# Mutating a nanobody against a bacterial protein

The target is a bacterial methylated-DNA-[protein]-cysteine S-methyltransferase DNA binding domain-containing protein.

Target sequence: MTTGDHSPFTAQVLAVLRSIPRGRVLSYGDVAALSGSPRAARQVVRILSTMSTRYNLPWHRVIGKDGAIRLPRGGGYEEQEAELRSEGVEVAEGKVDLVRFRADMEEVQIRSQGIQNR

Starting nanobody, numbered sequentially rather than by an antibody scheme: QVQLVESGGGLVQTGDSLRLSCAASGRTISDYNIGWFRQAPGKERELVAAIIILINKPYYADFAKGRFTISRDNAKNMLYLRMSSLKPEDTAVYYCAASRDKFNVLSPEGYDYWGQGTQVTVSS

A model of the two together, with the target as the first chain:
């Protein structure tokens, strides 16, 4: 997939998001770091909030750094919980155990470089 | 950034309907979570309704369910709130608000951009 209509950072975020395996999660900060700007977690949130539907992004695979679902009840929490559970990810009281479910960041990085087909 | 201007407020009677409008400029509202809040004298600002773009669904406060409808027209860059069966308790300043990089979109703290408000007064 080409991303020539997006900034370099946005293009990397899209590639990283698409590289998170089914049944695994990353934090917003993890995605920002893999995309070349480790301080840009707010920009990752904006991309997920505004582009997920249009680009069919796996937004449910991105959570808080403590494993918490950050979306409020009635505002996406139930949808994220359901999507995670459908992939075999356990969610207990709004949290995911990162020891068990965090994606391998090196593997995601390698996959994302392959998606960034220059 | 995005600028928001509300209109359509006024004095109405109990049972009336009223449509509020919010004209956005500077940015398209399709990139934002956008919603309506209200503040009655002596009370805190509270959510009325919001469009949550991530899940493509509206959210309504309990008092608004069944009486109020939020909608938007992306082509005109407009947000609307149709209020029916108005009650004196709905008397408040109504604000349009927008956010795109925060999670807490069901409370005022989740919104960065605010209009100046439009007064709705519902007489008994």
């Amino acid at each position: 997939m080409t991303t020539g209509d997006h900034s370099p950072f946005t293009a990397q975020v899209l590639a990283v998001l698409r590289s998170i395996p089914r049944g695994r999660v990353l934090s917003y900060g993890d995605v920002a770091a893999l995309s070349g700007s480790p301080r840009a977690a707010r920009q990752v949130v904006r991309i997920l909030s505004t582009m997920s539907t249009r680009y069919n992004l796996p937004w449910h695979r991105v959570i808080g750094k403590d494993g918490a679902i950050r979306l409020p009840r009635g505002g996406g929490y139930e949808e994220q919980e359901a999507e995670l559970r459908s992939e075999g990810v356990e969610v207990a009281e709004g949290k995911v155990d990162l020891v068990r479910f965090r994606a391998d960041m090196e593997e995601v990085q390698i996959r994302s470089q392959g998606i960034q087909n220059r | 950034q995005v600028q928001l201007v509300e209109s359509g407020g006024g004095l109405v009677q109990t049972g009336d309907s009223l449509r509020l409008s919010c004209a956005a400029s500077g940015r398209t509202i399709s990139d934002y979570n956008i919603g309506w809040f209200r503040q009655a004298p002596g009370k805190e600002r509270e959510l009325v309704a919001a469009i949550i773009i991530l899940i493509n669904k509206p959210y309504y406060a309990d008092f608004a369910k069944g009486r109020f409808t939020i909608s938007r027209d992306n082509a005109k860059n407009m947000l609307y709130l149709r209020m029916s069966s108005l009650k004196p308790e709905d008397t408040a300043v109504y604000y349009c608000a927008a956010s795109r990089d925060k999670f807490n979109v069901l409370s005022p703290e989740g919104y960065d951009y605010w209009g100046q408000g439009t007064q709705v007064t519902v007489s008994s």

All structures and binding effects described here are computed, not measured.

## Trial 1: I53Q+R100D

What happens when the binder takes I53Q in its CDR2 loop and R100D in CDR3?

Result: Predicted binding is stronger, and this design becomes the parent, the basis for subsequent mutations. Binder Arg100 sat against the target's Arg46, two positive charges together. Asp100 instead forms a salt bridge with it, plus a backbone hydrogen bond to target Ser49. Binder residue 53 trades packing on target Ser49 and Thr50 for a backbone hydrogen bond to target Thr53. Relieving the repulsion plausibly helps, though neither mutation is tested alone.

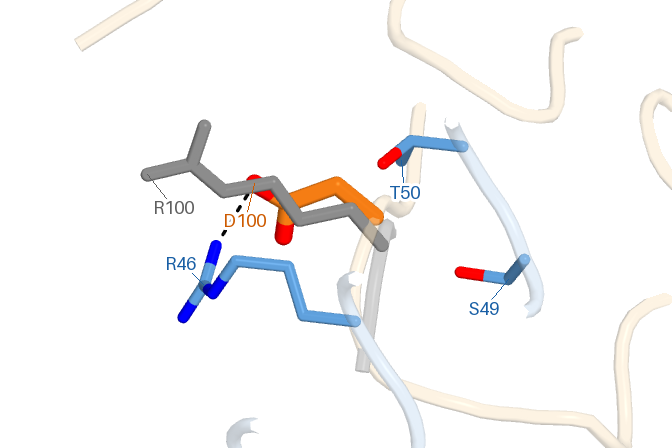
R100D, with the old side chain gray, the new one orange, and target Arg46, Ser49 and Thr50 blue. Throughout, dashed lines are the polar contacts of just the one model drawn; the text follows the consensus of the predictions, so the two can differ.

## Trial 2: L54S+Y59E

How does CDR2 respond to two more polar side chains, L54S+Y59E?

Result: The design ranks far worse, and its pose changes. Binder Leu54 rested against target Trp59 and Leu71, whereas Ser54 only grazes Gly75. Binder residue 59 moves from target Gly74 to Pro72. Lost hydrophobic packing is a likely cause, but either mutation could contribute.

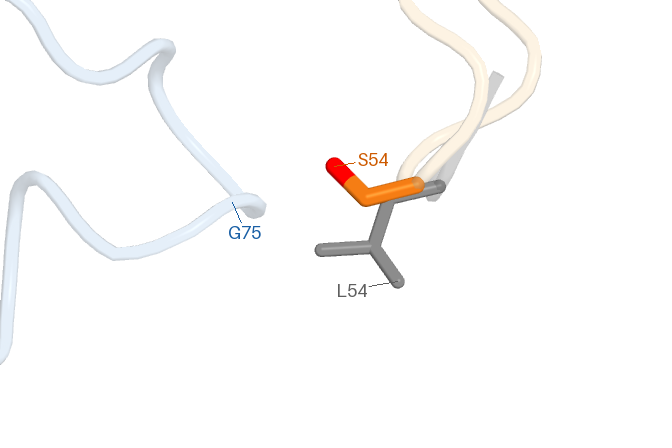
L54S near target Gly75, with the old binder laid onto the new pose.

## Trial 3: L54G

What if L54G alone removes that side chain?

Result: Predicted binding is far weaker. The pose again changes, and binder Gly54 has no lasting target contact. This suggests that leucine's packing on target Trp59 and Leu71 anchors the loop, though glycine's flexibility may also matter.

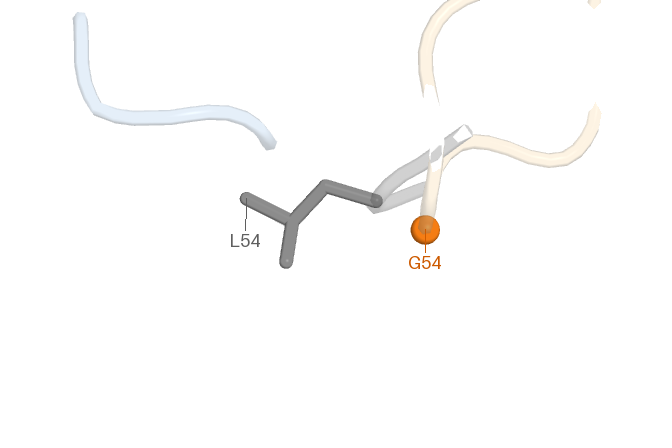
L54G, with the old binder laid onto the new pose.

## Trial 4: T28S

Does T28S, which trims a methyl group from CDR1, make a difference?

Result: The ranking is essentially unchanged, and the parent stays. Neither side chain touches the target steadily, so there is apparently little to gain or lose.

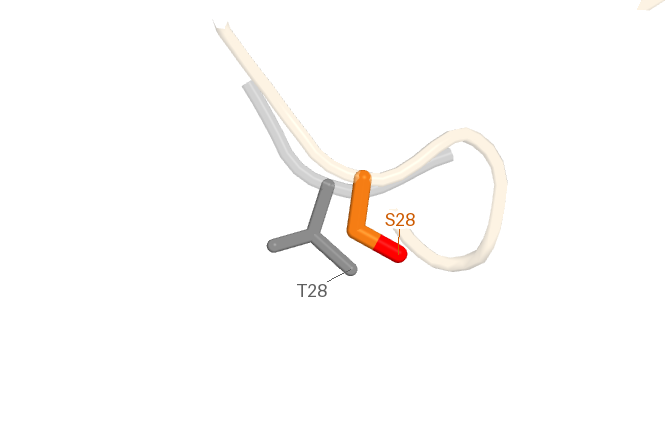
The binder's T28S mutation in close-up.

## Trial 5: I52H+K102T

What follows from pairing I52H in CDR2 with K102T in CDR3?

Result: The predicted loss is large, and the binder cannot be placed reliably. Its Ile52 lay against target Gly75, while Lys102 sat near the similarly charged target Arg42. Removing that repulsion should help, which casts suspicion on histidine without isolating it.

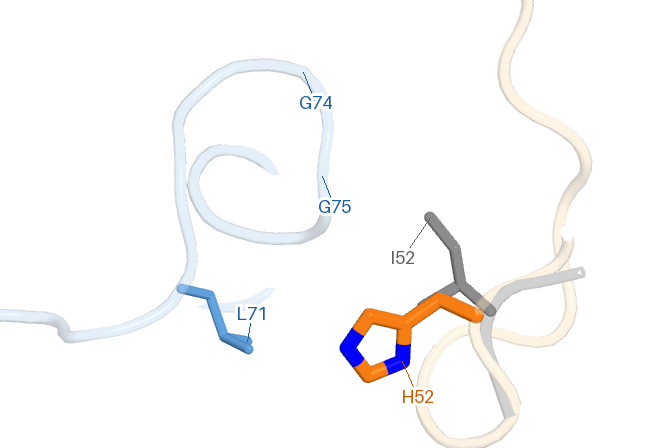
I52H beside target Leu71, Gly74 and Gly75.

## Trial 6: Q53N+Y59G

How does the binder fare when Q53N+Y59G shortens an amide and deletes a ring in CDR2?

Result: It ranks about the same, so neither mutation is kept. Binder Asn53 retains the backbone hydrogen bond to target Thr53 and adds a bond to Ser49's backbone. Binder Gly59 only brushes target Gly74, while Leu106 gains contact with target Gly75. Either the tyrosine contributes little or the new contacts offset its loss.

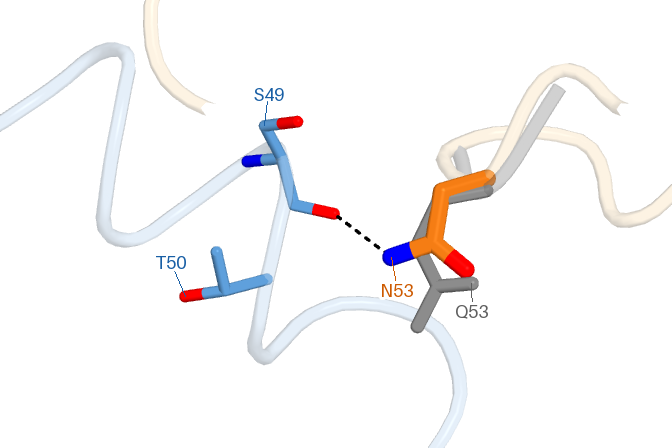
Q53N with target Ser49 and Thr50.

## Trial 7: S30R+D101N

What is the effect of S30R+D101N, adding a positive charge to CDR1 and removing a negative one from CDR3?

Result: The pair is computed to be unfavorable. Binder Asp101 formed salt bridges with target Arg42 and Arg46, but neutral Asn101 hardly reaches Arg42. Binder residue 30 also loses a faint contact with target Arg54. The missing salt bridges seem the likelier cause.

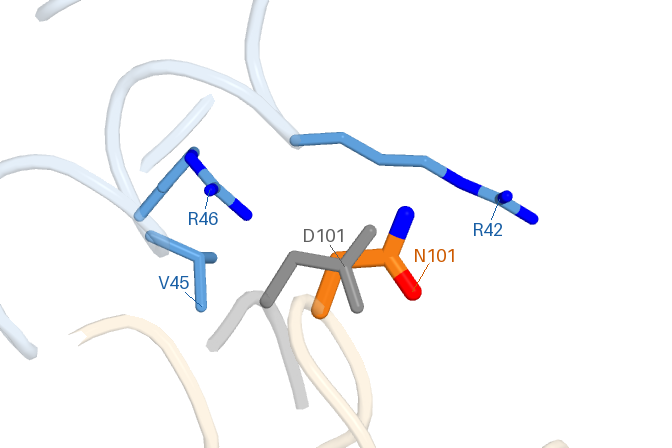
D101N with target Arg42, Val45 and Arg46.

## Trial 8: D100W

What happens when D100W swaps a small acid in CDR3 for a large aromatic residue?

Result: Predicted binding holds roughly level, and the parent keeps Asp100. Tryptophan still lies against target Arg46 but lacks the salt bridge and the hydrogen bond to Ser49. Avoiding a positive charge here may therefore matter more than supplying a negative one.

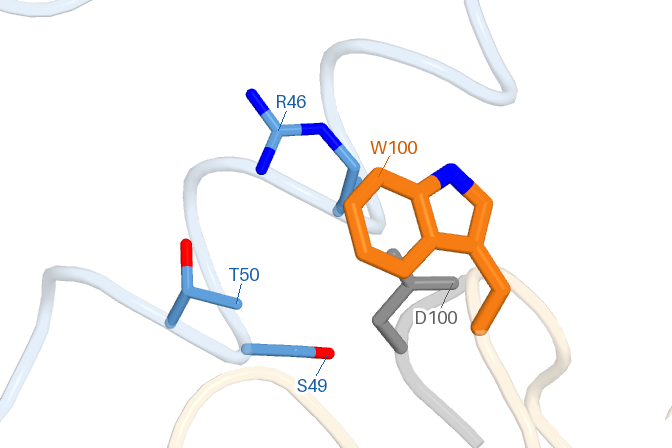
D100W with target Arg46, Ser49 and Thr50.

## Trial 9: I52N

How does I52N, a polar replacement of similar size, suit CDR2?

Result: Predicted binding is weaker. Binder Asn52 hydrogen-bonds to the backbone of target Gly75, where isoleucine made nonpolar contact. The new bond may not repay the lost packing and the cost of stripping water from an amide.

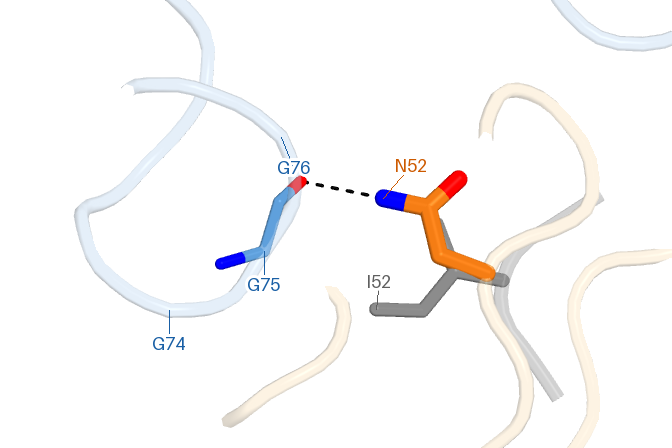
I52N beside target Gly74, Gly75 and Gly76.

## Trial 10: Q53L+F103V

What comes of placing aliphatic side chains in CDR2 and CDR3 with Q53L+F103V?

Result: A predicted gain makes this the new parent. Binder Leu53 gives up the hydrogen bond to target Thr53 and settles against Ser49 and Thr50. The smaller Val103 keeps phenylalanine's target partners: Tyr28, Val45, Arg70 and Leu71. Binder Ile55 and Asn104 gain contacts with target Gly75 and Pro72, respectively. The loops may fit more closely, though the two mutations' shares are unknown.

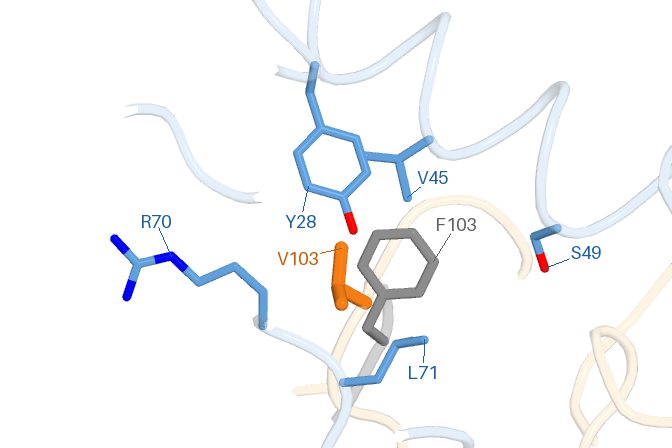
F103V among target Tyr28, Val45, Ser49, Arg70 and Leu71.

## Trial 11: D101L

What does another aliphatic substitution, D101L, do in CDR3?

Result: It ranks far worse, and no dependable pose emerges. Binder Asp101 touched target Arg42 and Arg46, forming a salt bridge with Arg42. Leucine cannot pair with either charge. Together with trial 7, this suggests that the position favors an acid.

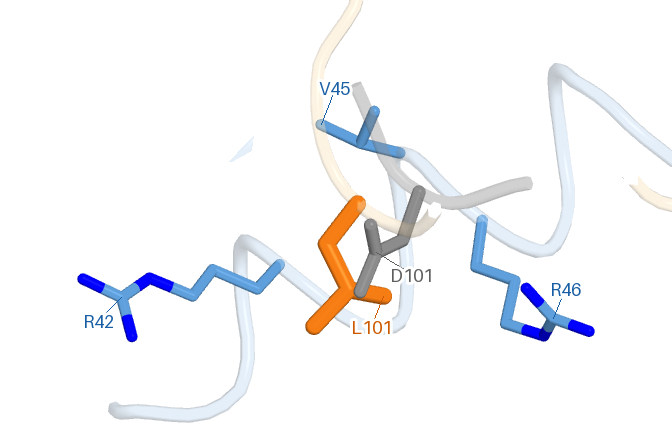
D101L near target Arg42, Val45 and Arg46.

## Trial 12: I55Q+Y59S

How does CDR2 handle the polar pair I55Q+Y59S?

Result: The change is computed to be strongly unfavorable, leaving the pose uncertain. Binder Ile55 contacted target Trp59, Gly75, Gly76 and Glu79, and binder Tyr59 lay on target Gly74. Since trial 6 tolerated losing the tyrosine, Ile55 is probably the greater loss.

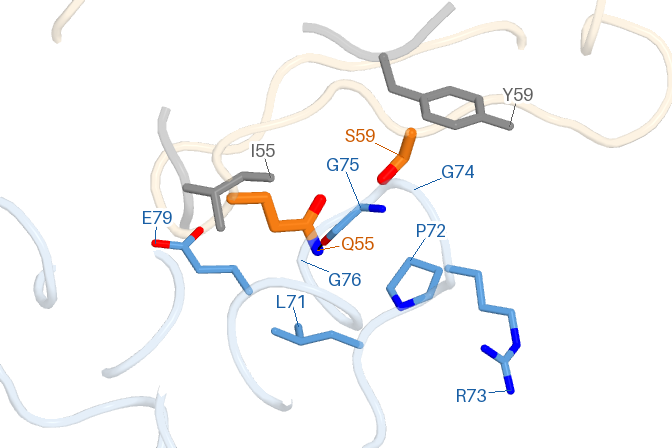
I55Q+Y59S along target Leu71 through Gly76, with Glu79.

## Trial 13: K102M

What if K102M replaces a CDR3 lysine with an uncharged chain of similar length?

Result: The design ranks better and becomes the parent. Binder Lys102 sat near the positive target Arg42. Met102 instead nestles against target Tyr28, Leu48, Ser49 and Leu71, with a backbone hydrogen bond to Ser49. Binder Leu53 loses its contacts with target Ser49 and Thr50, and Leu54 loses target Leu71. The new contacts and reduced repulsion apparently outweigh those losses.

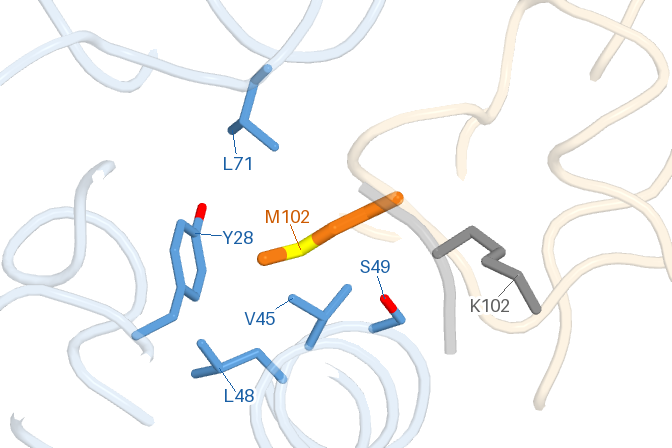
K102M with target Tyr28, Val45, Leu48, Ser49 and Leu71, the old binder laid onto the new pose.

## Trial 14: L54S+L106A

What happens when L54S+L106A shrinks a leucine in both CDR2 and CDR3?

Result: Predicted binding is much weaker, with no trustworthy placement. Binder Leu54 touched target Trp59, and Leu106 touched target Pro72. Shorter side chains probably cannot reach those rings. This agrees with trial 3 but leaves the cost of L106A unknown.

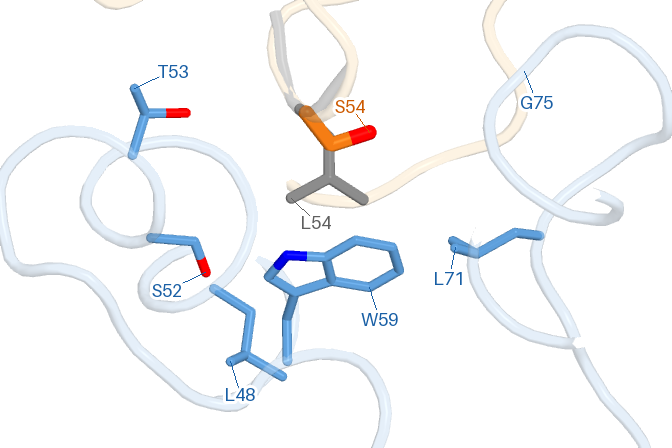
L54S near target Leu48, Trp59 and Leu71, with the variant laid onto the parent's pose.

## Trial 15: I52F+L106W

What about enlarging side chains in those loops with I52F+L106W?

Result: This brings a large predicted loss and an unresolved pose. Binder Ile52 and Leu106 rested on target Gly75 and Pro72, respectively. Aromatic rings may be too bulky against this target loop, although either one could be responsible.

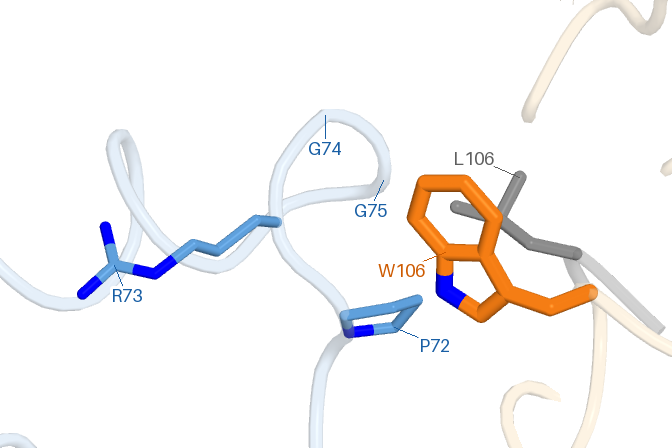
L106W near target Pro72 through Gly75, with the variant laid onto the parent's pose.

## Trial 16: I55Y+V105Y

How do two tyrosines, I55Y in CDR2 and V105Y in CDR3, fare?

Result: The design ranks far worse and cannot be positioned with confidence. Binder Ile55 met target Gly75, Gly76 and Glu79, while Val105 met target Pro72. Crowding at either position is plausible, but no modelled contacts confirm it.

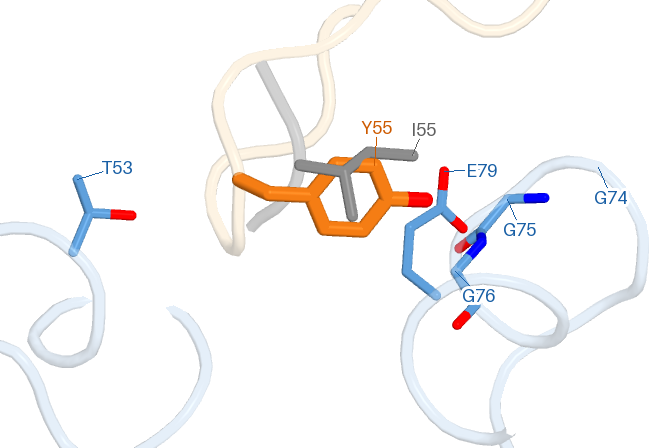
I55Y with target Thr53, Gly74, Gly75, Gly76 and Glu79.

## The final design

The best design comes from trial 13. It carries I53L+R100D+K102M+F103V relative to the start, with far stronger predicted binding and a confidently modelled interface.

Final sequence: QVQLVESGGGLVQTGDSLRLSCAASGRTISDYNIGWFRQAPGKERELVAAIILLINKPYYADFAKGRFTISRDNAKNMLYLRMSSLKPEDTAVYYCAASDDMVNVLSPEGYDYWGQGTQVTVSS

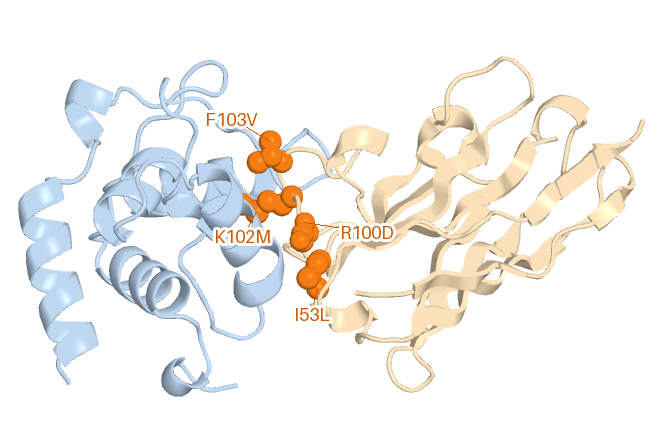
The final complex, with the target pale blue, the binder pale orange and side chains that differ from the start as orange spheres.

## What this target wants from a binder

In CDR2, the predictions favor medium-sized aliphatic side chains: Leu54 against target Trp59, and Ile52 and Ile55 against the target's glycine-rich loop. Binder Lys57 forms a salt bridge with target Glu79, though its contribution is untested. Binder Tyr59 appears less critical.

In CDR3, they favor Met102 on the largely hydrophobic patch around target Tyr28, Leu48 and Leu71. Valine suffices at binder position 103, beside target Val45 and Arg70, while Val105 and Leu106 cover target Pro72. Near target Arg46, binder position 100 accepts aspartate or tryptophan. Binder Asp101 also looks worth keeping, although its salt bridges appear only in earlier parents.

The predictions argue against positive charges near target Arg42 and Arg46, against shrinking binder Leu54, and against polar or bulky aromatic replacements for the aliphatic residues lining the target loop from Pro72 to Gly76. Much of that last lesson rests on paired mutations, so it applies more firmly to the patch than to any single position.